An arginine in a loop stood out at this binding site, because both the heavy and the light chain of an antibody Fv reached it. The target was a carrier domain-containing protein from Candidatus Chisholmbacteria, or possibly one domain of it. All structures and binding effects described here were computed, and none was measured.

Target sequence: MNPADNQGNQLNQELKIKSILSDHLGIAVQDLTPNADLREDLNAEELEIADLLMKLEKELAIRISREDAKRIKTVGDILEYFQD

Starting Fv: VH: DVQLQESGPSLVKPSQTLSLTCSVTGDSDSGYGWSWIRKFPGNRLEYMGYVIYSGITIYNPSLKSRISITRDTSKNQYYLDLNSVTTEDTATYYCANYYLDYWGQGTLVTVSA VL: DIVLTQSPATLSVTPGNSVSLSCRASQSIKDNLHWYQQKSHESPRLLIKYADEQESGIPSRFRGRGRGTRFRLSINSVETEDFGMYFCQQEKVIQMTFGGGTKLEIK

Numbering runs sequentially along each chain and follows no antibody scheme. Binder residues are marked heavy or light, and all others belong to the target.

In the starting model that arginine, Arg63, met heavy Tyr98 and CDR-L3. The nearby Arg66 paired with heavy Asp101, while CDR-H2 lay along a helix bearing Asp51, Met54 and Lys58. Each design was built from the current lead, initially the starting Fv.

## Design 1: heavy 31

Heavy Gly31Leu added a side chain where glycine had made no lasting target contact. The substitution was predicted to be binding-neutral and was not kept. The leucine rested against Glu46, Leu47 and Ala50, a reminder that extra contact need not bring a benefit.

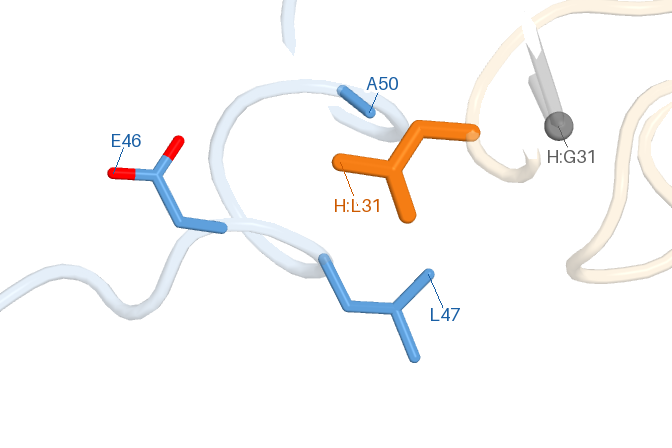
Heavy Gly31Leu beside Glu46, Leu47 and Ala50, with the old residue gray, the new side chain orange and target residues blue. Only one of the repeated predictions is pictured each time, with dashes for its possible hydrogen bonds; only those that persist from model to model count as bonds in the text.

## Design 2: heavy 53, light 92 and 93

Heavy Tyr53Phe came with light Lys92Tyr and Val93Leu. The tyrosine had no steady partner, the lysine shared a backbone hydrogen bond with Arg63, and the valine grazed Ala61, Ile62 and Arg63. Together they rendered the binder far less potent in prediction than the current lead, which stayed. No reliable pose emerged, so contacts could not explain the drop.

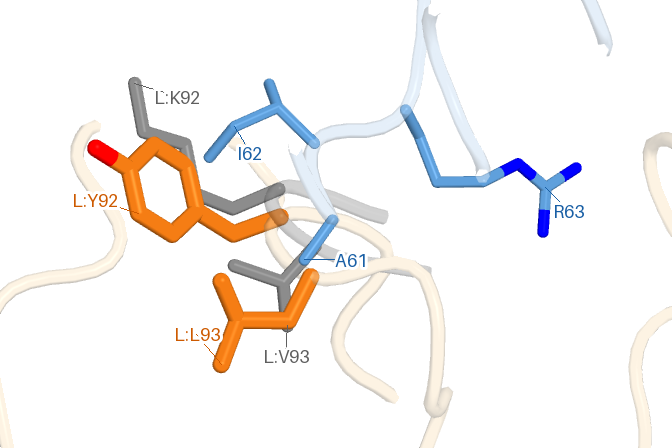
Light Lys92Tyr and Val93Leu near target Ala61, Ile62 and Arg63.

## Design 3: heavy 50 and 56, light 93

Heavy Tyr50Arg replaced a ring lying against Met54, heavy Ile56Trp a residue brushing Asp51 and Met54, and light Val93Ile one grazing the Arg63 loop. This variant was modelled as much the weaker binder and was dropped. It could not be placed with confidence. Charge or bulk beside the nonpolar Met54 may have been unwelcome, but neither was tested alone.

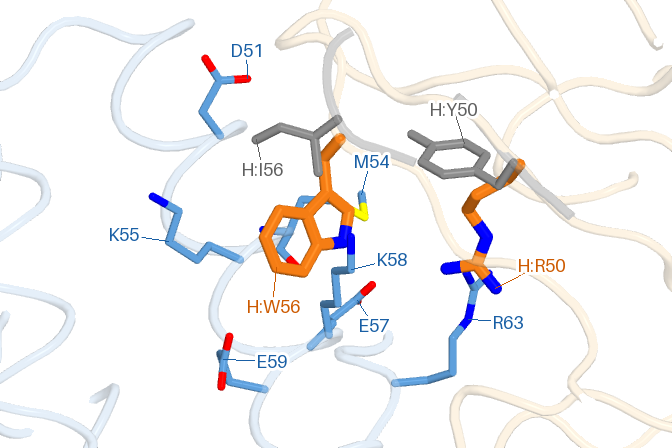
Heavy Ile56Trp and Tyr50Arg, laid onto the earlier design's pose, near target Asp51, Met54, Lys55 and Lys58.

## Design 4: heavy 56

Heavy Ile56Leu moved the branch point of the side chain that skimmed Asp51 and Met54. The prediction left binding essentially untouched, and the current lead stayed. Leucine settled against Met54 and Lys55, apparently an even trade between hydrophobic residues of equal size.

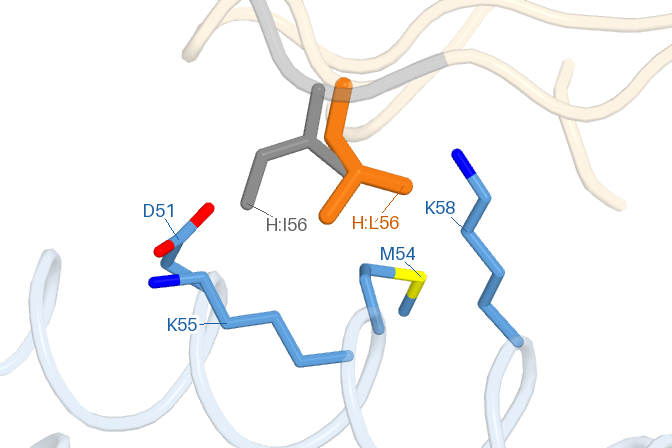
Heavy Ile56Leu with target Asp51, Met54, Lys55 and Lys58.

## Design 5: heavy 58

Heavy Ile58Asp put an acid where isoleucine had leaned on Lys58. The computed verdict was that it strengthened binding, and this design became the current lead. Aspartate only brushed Lys58, while heavy Tyr53 gained packing against Leu47 and heavy Tyr98 against Glu57. No salt bridge appeared, so the benefit may have come from longer-range attraction to the lysine or from a small resettling of the interface.

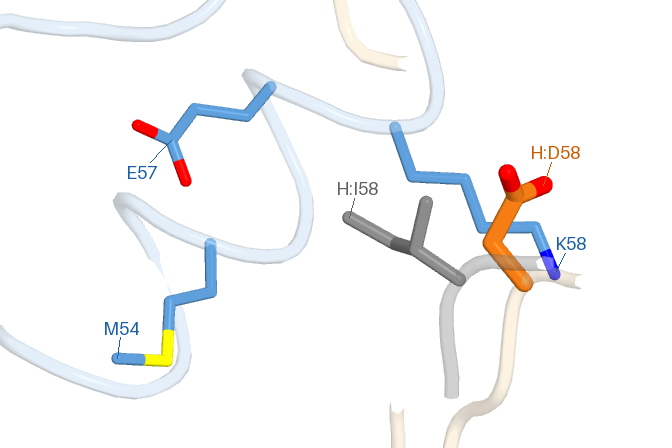
Heavy Ile58Asp with target Met54, Glu57 and Lys58.

## Design 6: heavy 32, 54 and 99

Heavy Tyr32Ile removed a ring that by now covered Leu47, Ala50 and Met54. Heavy Ser54Arg replaced a hydrogen-bond partner of Asp51, and heavy Tyr99Trp enlarged the ring against Arg66. Predicted affinity decreased sharply, and the design was set aside.

The new arginine formed a salt bridge with Asp51 and tryptophan stayed on Arg66, but isoleucine reached only Met54, and light Ile94 lost its packing on Arg63. The lost packing may have outweighed the new charge pair.

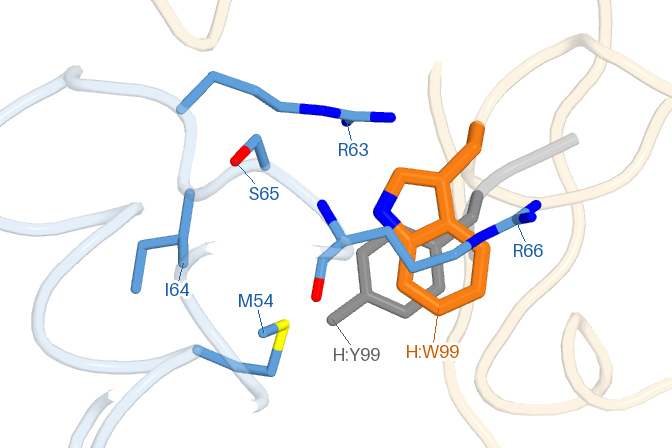
Heavy Tyr99Trp with target Met54 and the stretch from Arg63 to Arg66.

## Design 7: heavy 99, light 92 and 94

Heavy Tyr99Leu took the ring off Arg66, and light Lys92Leu changed a backbone partner of Arg63. Light Ile94Ala shortened a residue that touched Glu57, Ala61 and Arg63 and bonded to the Ala61 backbone. The set was a large predicted loss for binding and was discarded. No dependable pose was found, though stripping packing from both arginines was a plausible cause.

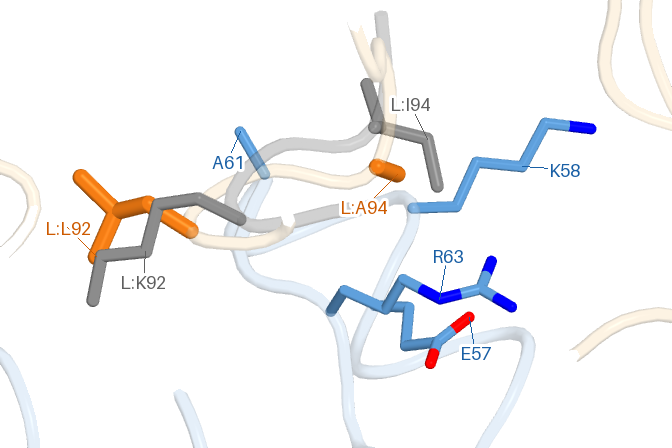
Light Ile94Ala and Lys92Leu with target Glu57, Lys58, Ala61 and Arg63.

## Design 8: heavy 52, 54 and 99

Heavy Ile52Lys, Ser54Phe and Tyr99Leu replaced, respectively, a contact with Met54, hydrogen bonding to Asp51 and the ring against Arg66. They were expected to render the binder far less potent, so the current lead held. The pose was uncertain. A charge facing methionine and a nonpolar ring facing aspartate both looked like chemical mismatches, but their effects could not be separated.

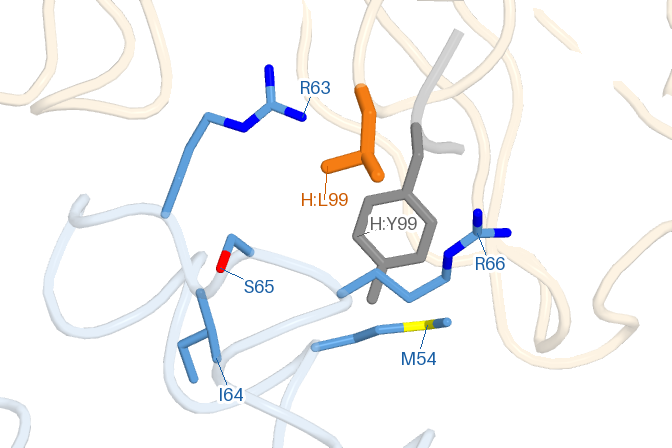
Heavy Tyr99Leu near target Met54, Arg63 and Arg66.

## Design 9: light 31, 91 and 96

Light Asp31Arg reversed a charge with no steady target partner, light Glu91Ser removed a salt bridge to Arg63, and light Met96Val shortened a side chain resting on that arginine. The variant was the stronger predicted binder and became the current lead.

The new arginine made no lasting contact, serine grazed Arg63 and valine still lay against it. Arg63 gained hydrogen bonds with heavy Tyr47, in the framework, and with light Ile94, the latter involving backbone. Heavy Tyr99 also reached Met54. Smaller neighbours perhaps let Arg63 settle among new partners, although no substitution could be credited alone.

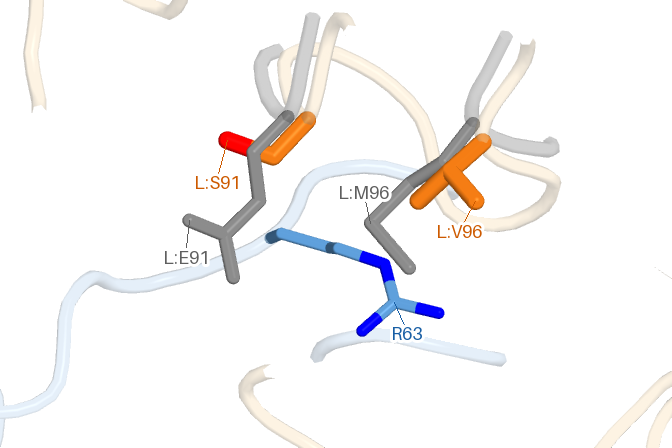
Light Glu91Ser and Met96Val around target Arg63.

## Design 10: heavy 53, 99 and 101

Heavy Tyr53Trp enlarged the ring on Leu47, heavy Tyr99Pro removed the one touching Met54 and Arg66, and heavy Asp101Thr removed the acid paired with Arg66. Modelled binding was severely compromised, and nothing was kept. Without a trustworthy pose, the cause remained open: Arg66 may have lost its support, or proline may have distorted CDR-H3.

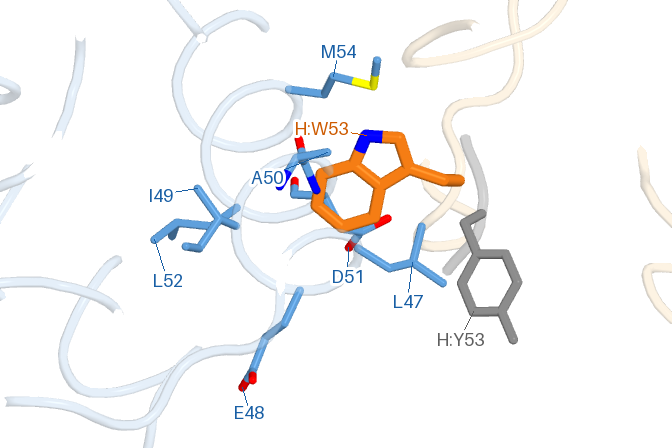
Heavy Tyr53Trp, laid onto the earlier design's pose, near target Leu47, Ala50, Asp51 and Met54.

## Design 11: heavy 31

Heavy Gly31Leu was tried on the current lead, where glycine still had no stable contact. The calculation suggested that it weakened binding, so glycine stayed. Leucine found no steady partner, and heavy Tyr99 came away from Met54. The contrast with design 1 suggested that its effect depended on the surrounding sequence.

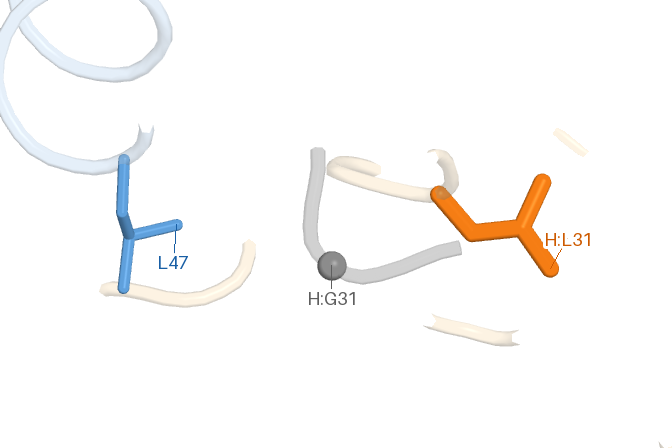
Heavy Gly31Leu with target Leu47.

## Design 12: heavy 58, 97 and 101

Heavy Asp58Tyr replaced the acid now resting on Lys58, heavy Asn97Asp altered a residue skimming Arg66, and heavy Asp101Leu removed the salt bridge to Arg66. Computed affinity fell steeply, leaving the current lead in place. None of the new residues held a target contact. Heavy Tyr32 also left Leu47 and Ala50, and heavy Tyr53 left Leu47. Removing acids opposite basic residues probably hurt, and the new aspartate did not take over the salt bridge.

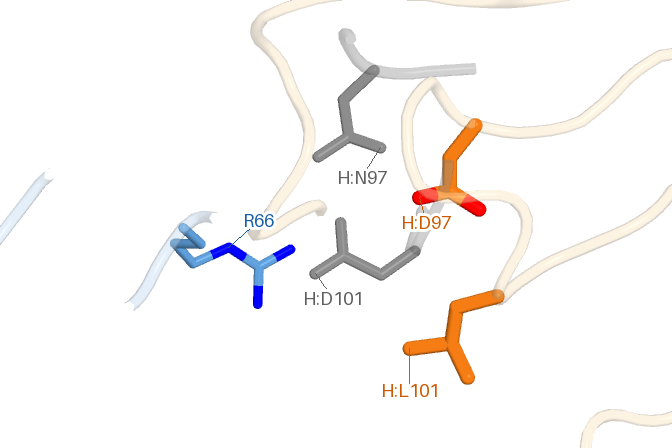
Heavy Asp101Leu and Asn97Asp with target Arg66.

## Design 13: heavy 33, light 93 and 94

Heavy Gly33Ser changed a residue just touching Met54, and light Val93Leu one grazing Ala61 and Arg63. Light Ile94Thr replaced a residue that lay against Glu57, Lys58 and Ala61 and hydrogen-bonded to Arg63. The combination was a predicted gain for binding and became the current lead.

Serine met Met54, while leucine and threonine each had a backbone hydrogen bond with Arg63. Threonine also nestled among Glu57, Ala61, Ile62 and Arg63 and paired backbone to backbone with Ala61. Heavy Tyr53 gained a backbone hydrogen bond to Asp51, although heavy Tyr32 and Tyr99 left Met54. A closer fit along the target loop was a likely contributor.

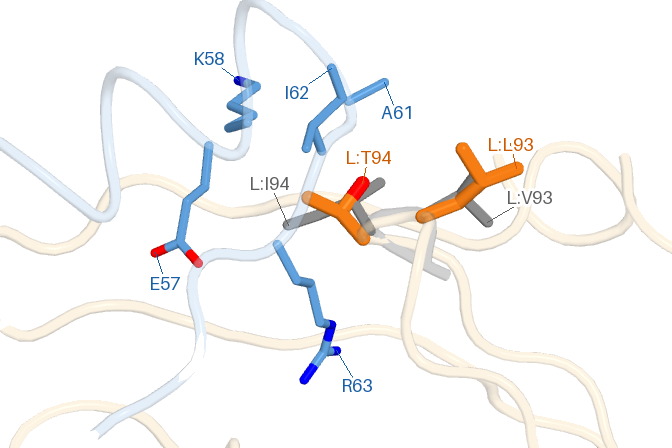
Light Ile94Thr and Val93Leu with target Glu57, Lys58, Ala61, Ile62 and Arg63.

## Design 14: heavy 52 and 56, light 92

Heavy Ile52Ser shrank a side chain covering Asp51 and Met54, heavy Ile56Leu reshaped one against Lys55 and Lys58, and light Lys92Tyr changed a backbone partner of Arg63. The binder came out less potent in prediction, and the set was dropped.

Serine retained only Met54, leucine added Met54, and tyrosine added Ile62 while keeping the backbone bond. Heavy Tyr50 also met Met54. However, the hydrogen bonds from heavy Tyr53 to Asp51 and from light Leu93 to Arg63 vanished, possibly costing more than the added packing repaid.

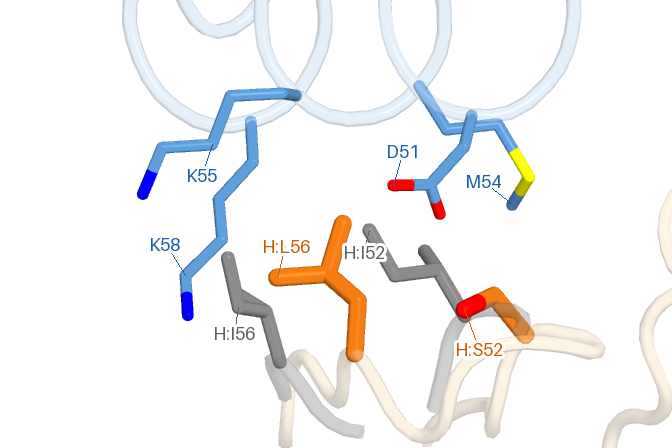
Heavy Ile56Leu and Ile52Ser with target Asp51, Met54, Lys55 and Lys58.

## Design 15: heavy 31

Heavy Gly31Leu again replaced a glycine lacking any steady partner. The variant was modelled as neither stronger nor weaker than the current lead and was not adopted. This time leucine grazed Arg66. Its shifting contacts across designs suggested that the target offered it no defined pocket.

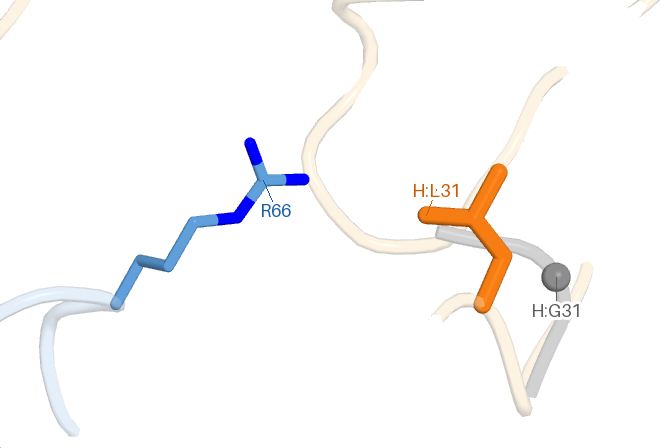
Heavy Gly31Leu with target Arg66.

## Design 16: heavy 30 and 53, light 53

Heavy Ser30Pro and light Glu53Thr altered residues without lasting contacts, while heavy Tyr53Phe took the hydroxyl from a residue touching Leu47 and backbone-bonded to Asp51. Expected binding was about the same, and the current lead stayed. Proline brushed Arg66 and threonine found no partner. Phenylalanine preserved the tyrosine's interactions, implying that the hydroxyl was dispensable here.

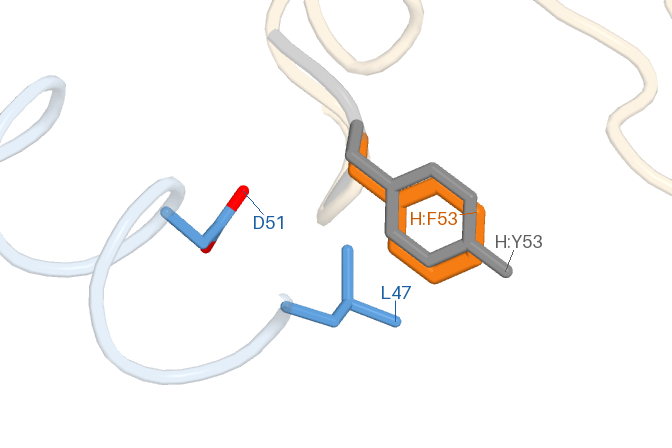
Heavy Tyr53Phe with target Leu47 and Asp51.

## Design 17: heavy 101

Heavy Asp101Glu lengthened the acid paired with Arg66. The estimate was that it left binding unchanged, so aspartate was retained. Glutamate kept the salt bridge, suggesting that charge mattered more than exact length.

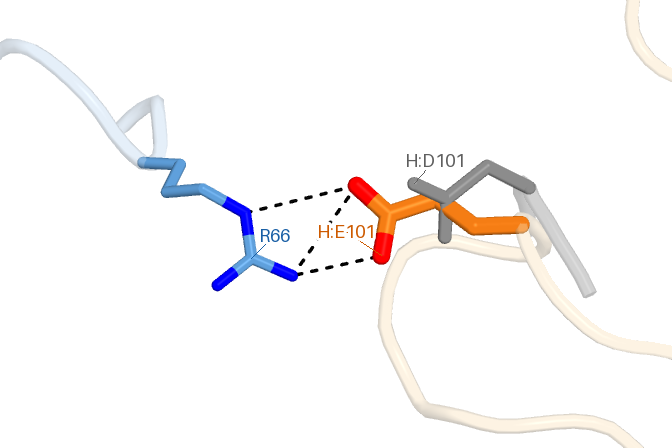
Heavy Asp101Glu with target Arg66.

## Design 18: light 32

Light Asn32Ala trimmed a side chain that had no persistent target contact. Predicted affinity was maintained, and the substitution was not carried forward. Alanine likewise engaged nothing, which probably explained the lack of effect.

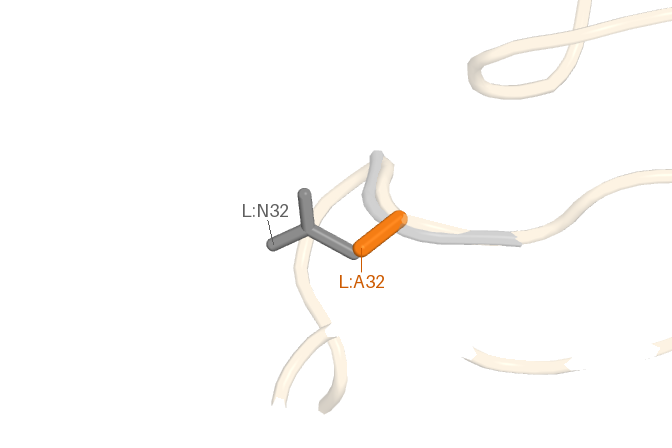
Light Asn32Ala, with no target residue near enough to draw.

## What the predictions favored

The best design overall was design 13, predicted to bind far better than the start, with moderate confidence in its modelled interface. It carried heavy Gly33Ser and Ile58Asp, together with light Asp31Arg, Glu91Ser, Val93Leu, Ile94Thr and Met96Val.

Final Fv: VH: DVQLQESGPSLVKPSQTLSLTCSVTGDSDSGYSWSWIRKFPGNRLEYMGYVIYSGITDYNPSLKSRISITRDTSKNQYYLDLNSVTTEDTATYYCANYYLDYWGQGTLVTVSA VL: DIVLTQSPATLSVTPGNSVSLSCRASQSIKRNLHWYQQKSHESPRLLIKYADEQESGIPSRFRGRGRGTRFRLSINSVETEDFGMYFCQQSKLTQVTFGGGTKLEIK

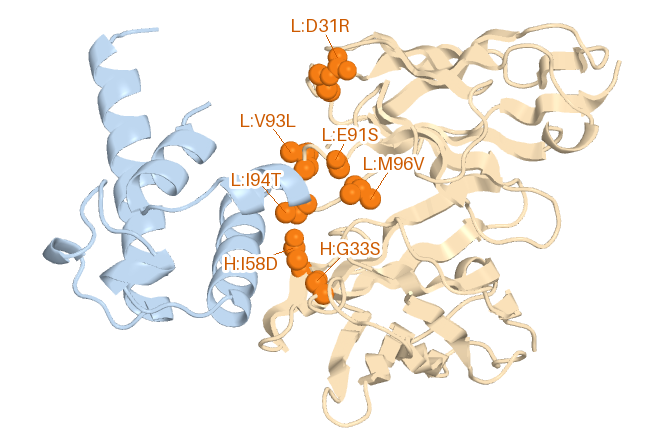
The whole final complex, with the target pale blue, the binder pale orange and side chains that differ from the start as orange spheres.

Around Arg63, the predictions favored close packing and backbone hydrogen bonds from light positions 92 to 94. Compact residues, light Ser91, Thr94 and Val96, suited this region, although each arrived in a group, and a salt bridge to Arg63 was not required. Heavy Tyr47 and Tyr98 supplied further hydrogen bonds, with the latter also spanning Met54 and Glu57, but neither was varied.

Along the helix, the preferred models placed aromatic rings at heavy 32 and 53 against Leu47, heavy Ser33 and Ile52 on Met54, and the small polar heavy Ser54 at Asp51. They favored acids opposite the flanking basic residues: aspartate at heavy 58 near Lys58, the only gain traced to a single substitution, and aspartate or glutamate at heavy 101 for Arg66, with heavy Tyr99 alongside. Light Lys30 paired with Asp84 and light Tyr50 rested on Ser65, both untested.

The predictions argued against removing those acids, replacing heavy Tyr99, cutting light 94 back to alanine, or crowding CDR-H2 with bulky or positively charged residues, though each warning came from combined substitutions. Simply adding hydrophobic contact, as leucine did at heavy 31 or 56, brought no predicted gain.